User: The target is the BetI-type transcriptional repressor C-terminal domain-containing protein from Nocardiopsis gilva: MKRQPPATGALSVSWILLPVGGRGCQYHFKNRRGLLAGAMAYVDERATRYTTPSAEGTGDESGSGRDGSAADLLREIVLREVQDTPEVRGNSAVWGEMRAAAVFDASLRPLVAEATGRWNAALAAIIRDGQSDGSVPSGVDPARAAARLTTMIEGVSSRWLAGVMTTDEAHALLRDAVDAL

The starting minibinder, 73 residues long, is: GSSRSSRRSLFSGETLVMLFVFAVQGLIKEEGEVSPEEIKEDAKNFIKEFGIDDDELKKEIKDAAKKIIAELE

Predicted complex (target, then binder):
Amino acid sequence: MKRQPPATGALSVSWILLPVGGRGCQYHFKNRRGLLAGAMAYVDERATRYTTPSAEGTGDESGSGRDGSAADLLREIVLREVQDTPEVRGNSAVWGEMRAAAVFDASLRPLVAEATGRWNAALAAIIRDGQSDGSVPSGVDPARAAARLTTMIEGVSSRWLAGVMTTDEAHALLRDAVDAL
Amino acid sequence: GSSRSSRRSLFSGETLVMLFVFAVQGLIKEEGEVSPEEIKEDAKNFIKEFGIDDDELKKEIKDAAKKIIAELE
Repeated sequence: MKRQPPATGALSVSWILLPVGGRGCQYHFKNRRGLLAGAMAYVDERATRYTTPSAEGTGDESGSGRDGSAADLLREIVLREVQDTPEVRGNSAVWGEMRAAAVFDASLRPLVAEATGRWNAALAAIIRDGQSDGSVPSGVDPARAAARLTTMIEGVSSRWLAGVMTTDEAHALLRDAVDAL
Repeated sequence: GSSRSSRRSLFSGETLVMLFVFAVQGLIKEEGEVSPEEIKEDAKNFIKEFGIDDDELKKEIKDAAKKIIAELE
């Protein structure tokens, strides 16, 4: 799991501070799972910022460009998952190691599953918006399409980080995947 | 195999340092007031919870804590 884009563009900040199990933001790493959940919530907040298309920096939505379709928004979000900056590479690498660790450490699997589920749901919502605005065909199954996209992003990111493909090659694959909806 | 080579070493040292930094940065963002003493204790607890025995990695985590503390000032 590389990303956890939120359905609303921002995760609840109170979730970032609470360990699983729901006691106080002052819980300072009492156990490994709570620490990992907090760290990964912060990683997800960073990912939301660098994948969400920022308008021209206006303070409200009225100044933003709303001419784009939901399909255009989806394409932008998906492409921004791969950016050749230390922030994006670092965030992506941490998630990649988390996914690899969950293969051998079953205690990490709920964290990965929950993050993957939220990510799929966020993209599915955008796909449904595209069906409403006409930019995504009505015959597309939003949940399955979102799952295919997040799966492809994970594979592309893994190969991109390992040096198997360039940023431009990764973008070409991801653009093709979004356009094939 | 040894317990050190199994589950506690599933993350690279670089990822462990990043996980520590991200956890503390998230804490600072949400609370706004995390004292230097709390951050130092967080580093010690992180080292303990992840079973980190490598002296160089311990130093990297402690150095990361010092950098975060310096940035608060």

Where does it sit?

Expert: Two binder helices and the loop before them lie against a mostly helical target surface. It includes hydrophobic L35, L36, A39, V94 and M98, aromatic H28, F29 and Y42, and charged R32, E45, E97 and D105. All structures and changes in binding here come from prediction, not measurement.

User: What does the binder substitution L10D do as a first step?

Expert: The ranking is essentially unchanged, so leucine stays. In this loop, leucine rests against target A101 and F104. In a shifted pose, aspartate keeps A101 and forms a salt bridge with R32, but sits near negative D105. Gains and losses may cancel.

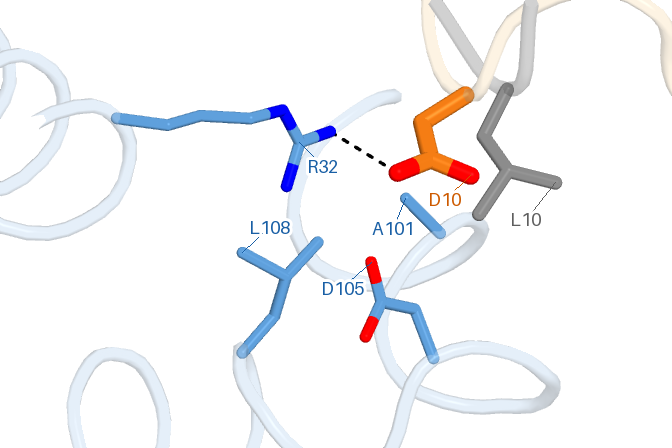
L10D near target R32, A101 and D105, with the old side chain gray, the new one orange and target residues blue. Throughout, dashed lines are the polar contacts of just the one model drawn; only those that persist from model to model count as bonds in the text.

User: What about F22P, in the first helix?

Expert: It ranks lower. Phenylalanine lies against target A39, Y42, V43 and R46, while the proline variant has no reliable placement. Proline removes the ring and probably disturbs the helix too.

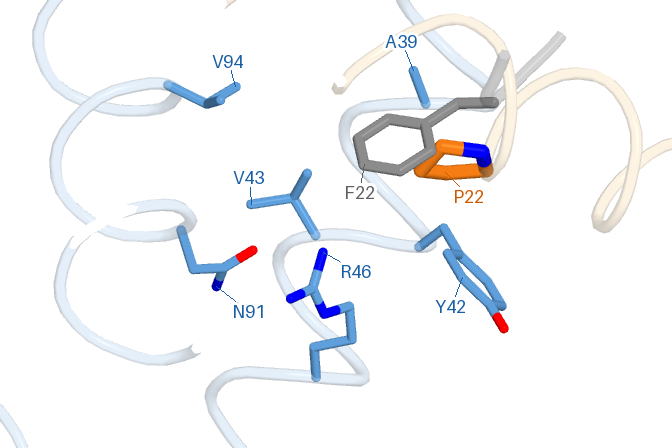
F22P beside target A39, Y42, V43 and R46.

User: And T15K?

Expert: The modelled interaction gets much weaker. Threonine, in the first helix, nestles against target E97 and hydrogen-bonds to it. Lysine offers a complementary charge, yet the complex becomes uncertain, suggesting that a small side chain fits better.

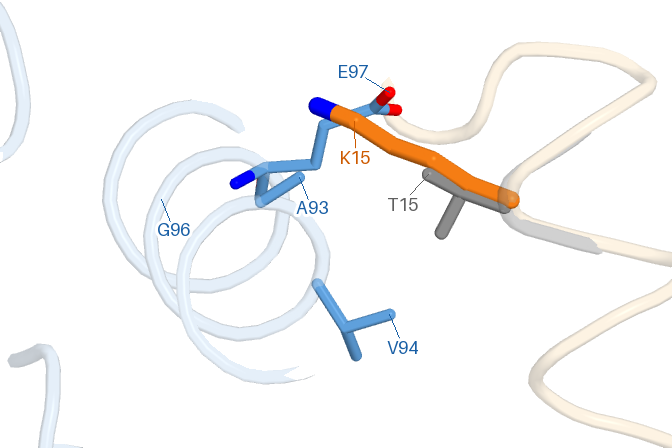
T15K with target V94 and E97.

User: What happens with R7D?

Expert: The prediction hardly moves, and arginine stays. Its salt bridge from the loop to target D105 disappears, and aspartate finds no lasting partner. That bridge seems dispensable, though new contacts elsewhere in the shifted pose may compensate.

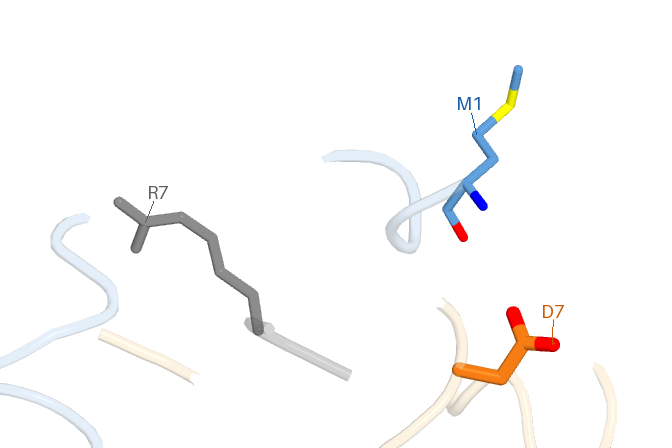
R7D with target M1.

User: How does F22L fare?

Expert: It is predicted to bind worse. Leucine reaches the same target A39, Y42, V43 and R46, but the pose shifts and binder L10 loses target F104. The broader aromatic ring probably fills this surface better.

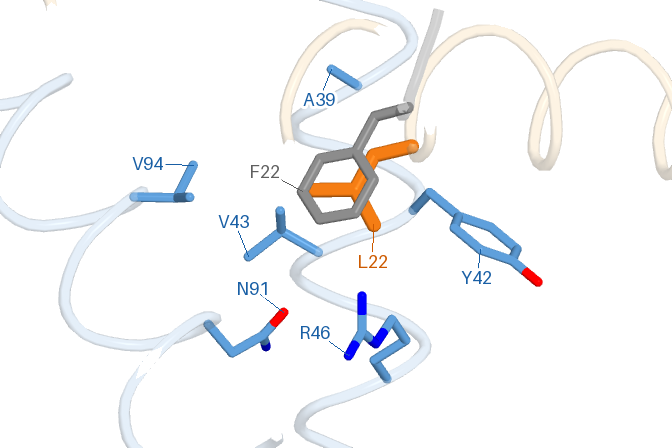
F22L among target A39, Y42, V43 and R46.

User: And E49P, in the second helix?

Expert: This is expected to hurt. Glutamate touches target N31 and hydrogen-bonds to the backbone of R32. Proline cannot supply that side-chain bond and may distort the helix, and no dependable pose emerges.

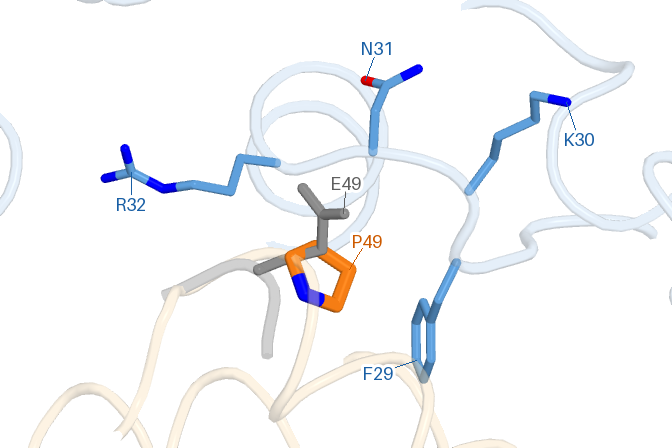
E49P near target N31 and R32.

User: What about F22H+L27F+E30S+E31L?

Expert: The combination ranks lower. In the first helix, H22 gains a hydrogen bond to target N91 but loses A39. F27 reaches target H28, while S30 and L31 contribute little contact. A more polar ring at 22 may be the cost, but it is not tested alone.

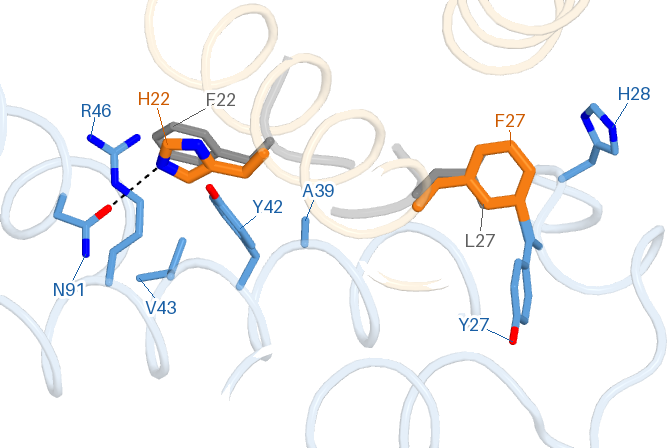
F22H and L27F with target H28, A39, Y42 and N91.

User: And M18L+E30D+N45L?

Expert: The modelled interaction gets stronger, and this becomes the working design. In the second helix, N45 only grazes target H28 and F29, whereas leucine settles against F29, K30 and L35. L18 keeps target V94 but loses G90, and D30 sits near like-charged target E45. Hydrophobic burial at binder position 45 is a plausible explanation, though not isolated.

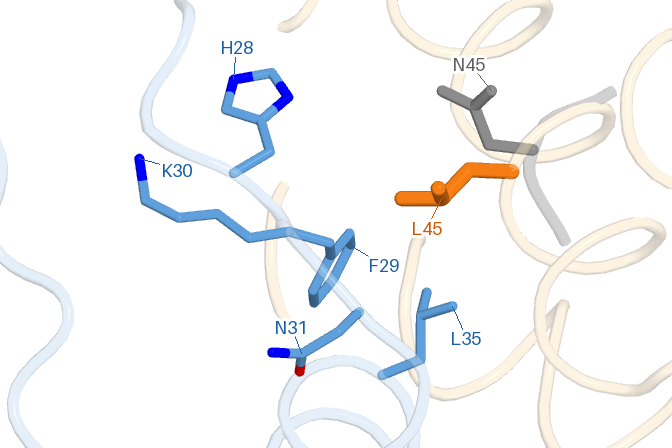
N45L beside target F29, K30 and L35.

User: What does R7F+L27A+D30E+G51E do?

Expert: It ranks higher, so all four carry forward. R7 only brushes target R32 in the preceding design, while phenylalanine lies against it, as aromatic rings often do with arginine. A27 keeps target H28 and F29, E30 no longer crowds target E45, and E51 has no regular partner. The pose shifts, and binder D42 gains a hydrogen bond to target H28. The credit cannot be divided.

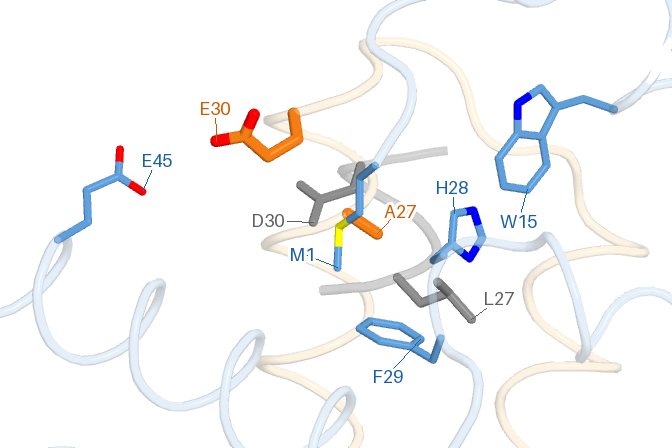
L27A and D30E with target H28, F29 and E45.

User: What about F7R+F11N+E31Y?

Expert: Predicted binding is far worse. Binder F7 leaves target R32, and F11 gives up E97, M98 and A101, with neither replacement holding a contact. Y31 trades target R3 for a glancing touch on R23. Binder S12 also loses its hydrogen bonds to target E97, suggesting that the loop loosens without its rings.

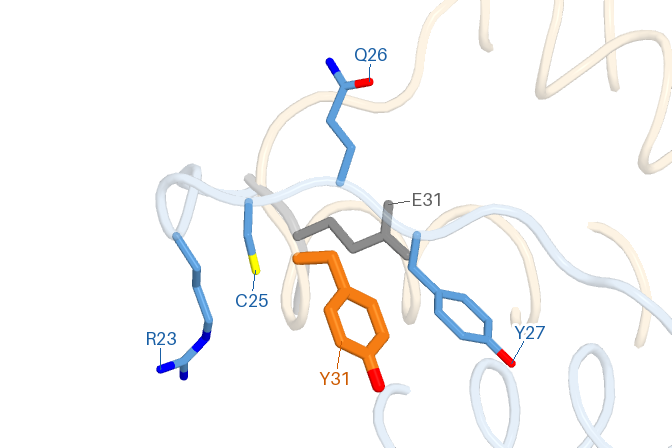
E31Y near target R23, Q26 and Y27.

User: And F11A+Q25N+K29Q+E31K?

Expert: It ranks much lower. A11 keeps only target E97, losing M98 and A101, and Q29 gives up the salt bridge to target E45. N25 and Q29 gain hydrogen bonds to the target backbone and K31 meets Y27, but binder F7 and L10 lose contacts as the pose shifts. A weakened loop may again contribute.

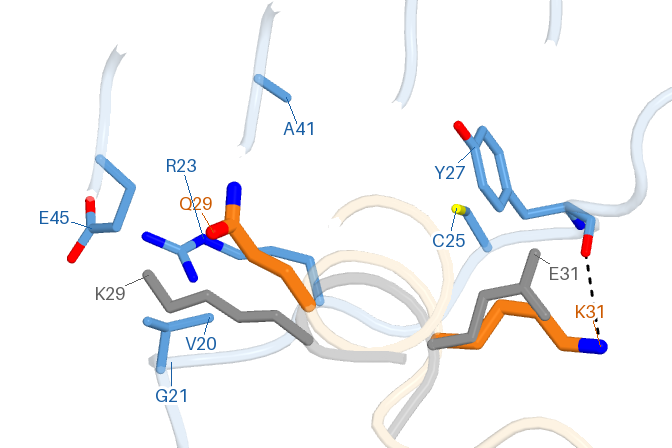
K29Q and E31K with target R23, Y27 and E45.

User: How about F7M+F11M+E30D+E31N?

Expert: These are expected to hurt badly. M7 loses target R32, and M11 retains only A101. D30 and N31 make little contact. Methionine is hydrophobic, but its flexible chain may not seat the loop as the flat rings do.

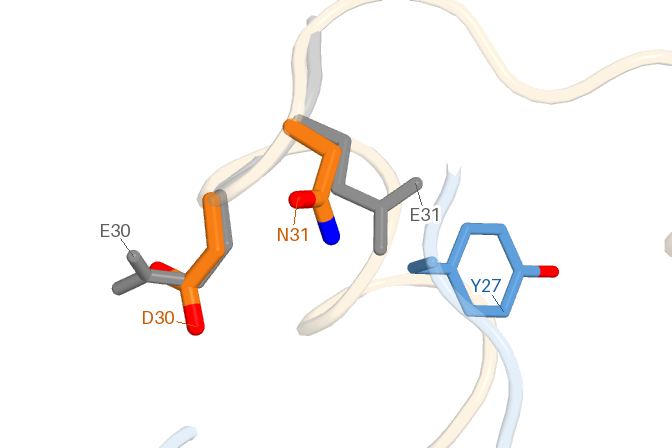
E31N and E30D with target Y27.

User: And V21I?

Expert: It ranks about level, and valine stays. Neither residue at this first-helix position consistently meets the target, so the added methyl group probably has little to act on.

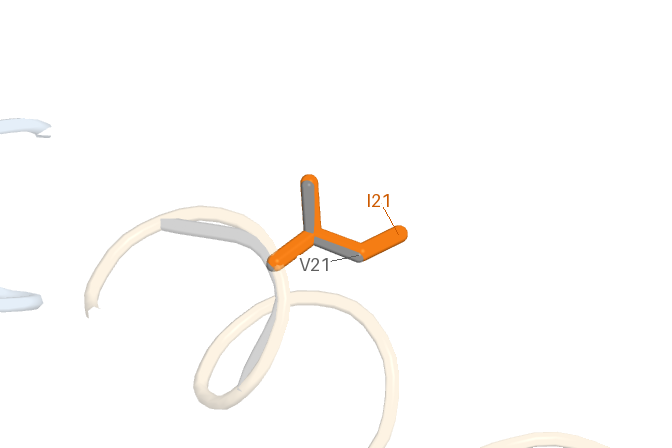
V21I, with no target residue close enough to draw.

User: What happens with F7R+A23G+D42E?

Expert: The modelled interaction weakens. Position 7 loses target R32, and G23 loses alanine's snug contact with F29 and A39. E42 swaps target H28 and F29 for a salt bridge to K30. Binder A27 and L45 also lose F29, so poorer packing there may outweigh the new charge pair.

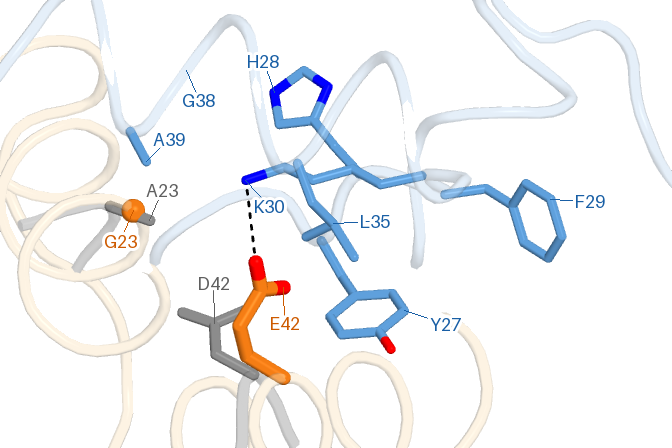
D42E and A23G around target H28, F29, K30 and A39.

User: And E30L+E38D+F46W+E49D?

Expert: This falls far down the ranking. Beforehand, binder E38 hydrogen-bonds to target Y27, F46 touches L35, E49 bonds with R32, and E30 makes scant contact. The variant has no trustworthy pose. The aspartates may be too short or tryptophan too bulky, but the cause is unresolved.

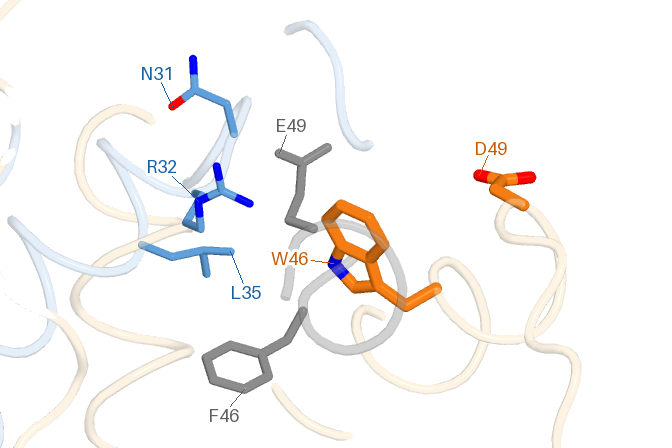
E49D and F46W with target N31, R32 and L35.

User: What about L10Q+Q25R+E31K+E33M?

Expert: Predicted binding stays about the same, and none is kept. Q10 holds target A101 but loses F104, R25 still meets Y42, K31 trades R3 for fleeting contacts, and M33 stays clear of the target. These positions seem fairly tolerant.

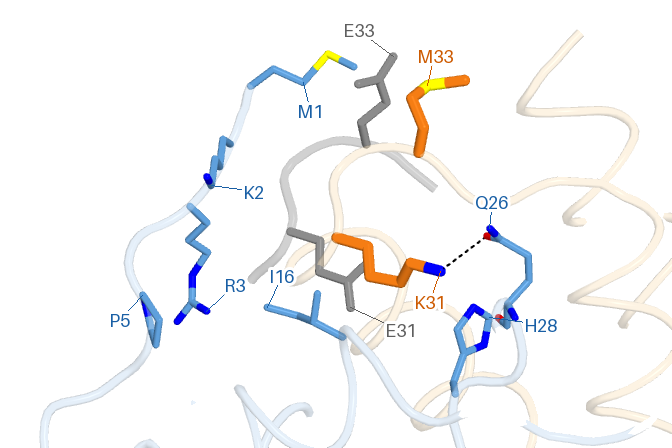
E31K and E33M with target R3, Q26 and H28.

User: And L10N+Q25L+E31D+E37F?

Expert: It is predicted to bind worse. N10 loses both target A101 and F104, L25 keeps Y42, D31 leaves R3, and F37 finds no partner. The pose shifts and binder D42 loses its hydrogen bond to target H28. Either that or the lost loop packing could matter.

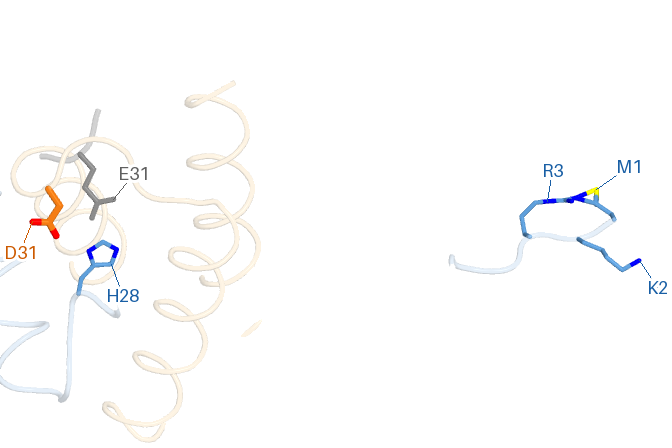
E31D with target R3 and H28.

User: What does F50M do?

Expert: The modelled interaction gets much stronger, and methionine is kept. At this second-helix position, both residues touch target R32, L35 and L36, so the partners alone do not explain the gain. Binder F7 now also reaches target L36 and L108, and L10 meets D105, while L19 loses L36. A slimmer, flexible side chain may leave room for the loop to settle.

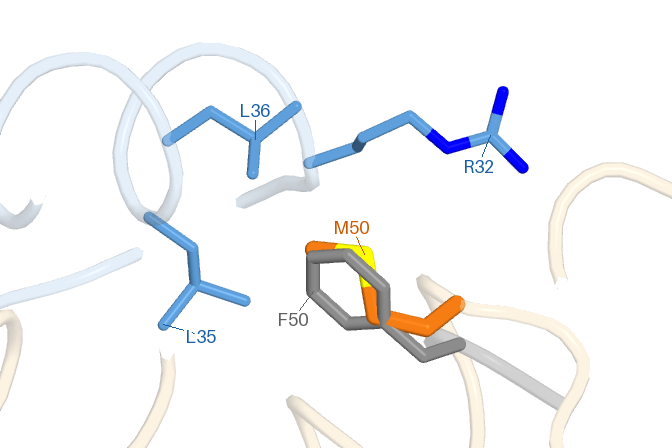
F50M against target R32, L35 and L36.

User: Which design comes out best overall?

Expert: That one, carrying R7F+M18L+L27A+N45L+F50M+G51E, with position 30 back at glutamate. It ranks far above the start and has a confidently predicted interface: GSSRSSFRSLFSGETLVLLFVFAVQGAIKEEGEVSPEEIKEDAKLFIKEMEIDDDELKKEIKDAAKKIIAELE

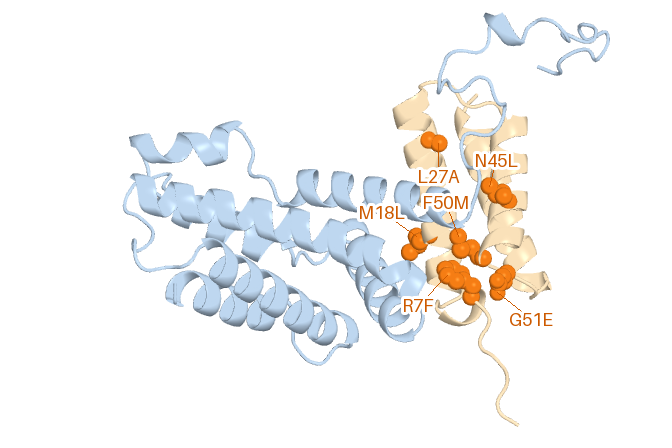
The final complex, with target pale blue, binder pale orange and side chains changed from the start as orange spheres.

User: What does this target want from a binder?

Expert: The predictions favor hydrophobic packing supported by well-fitted hydrogen bonds. Single substitutions support flexible M50 against target R32, L35 and L36, aromatic F22 against A39, Y42, V43 and R46, and small, polar T15 at E97. Binder E49 bonds to target R32, though only proline is tested alone there.

Combined substitutions suggest, less firmly, aromatic F7 at target R32 and F11 at M98 and A101. Around target H28 and F29, they favor hydrophobic L45, small A23 and hydrogen-bonding D42 on the binder.

The predictions discourage proline at binder positions 22 and 49, lysine at 15, and removing the rings at 11 and 22. They also caution against trading close packing for a salt bridge, which does not by itself ensure a higher rank.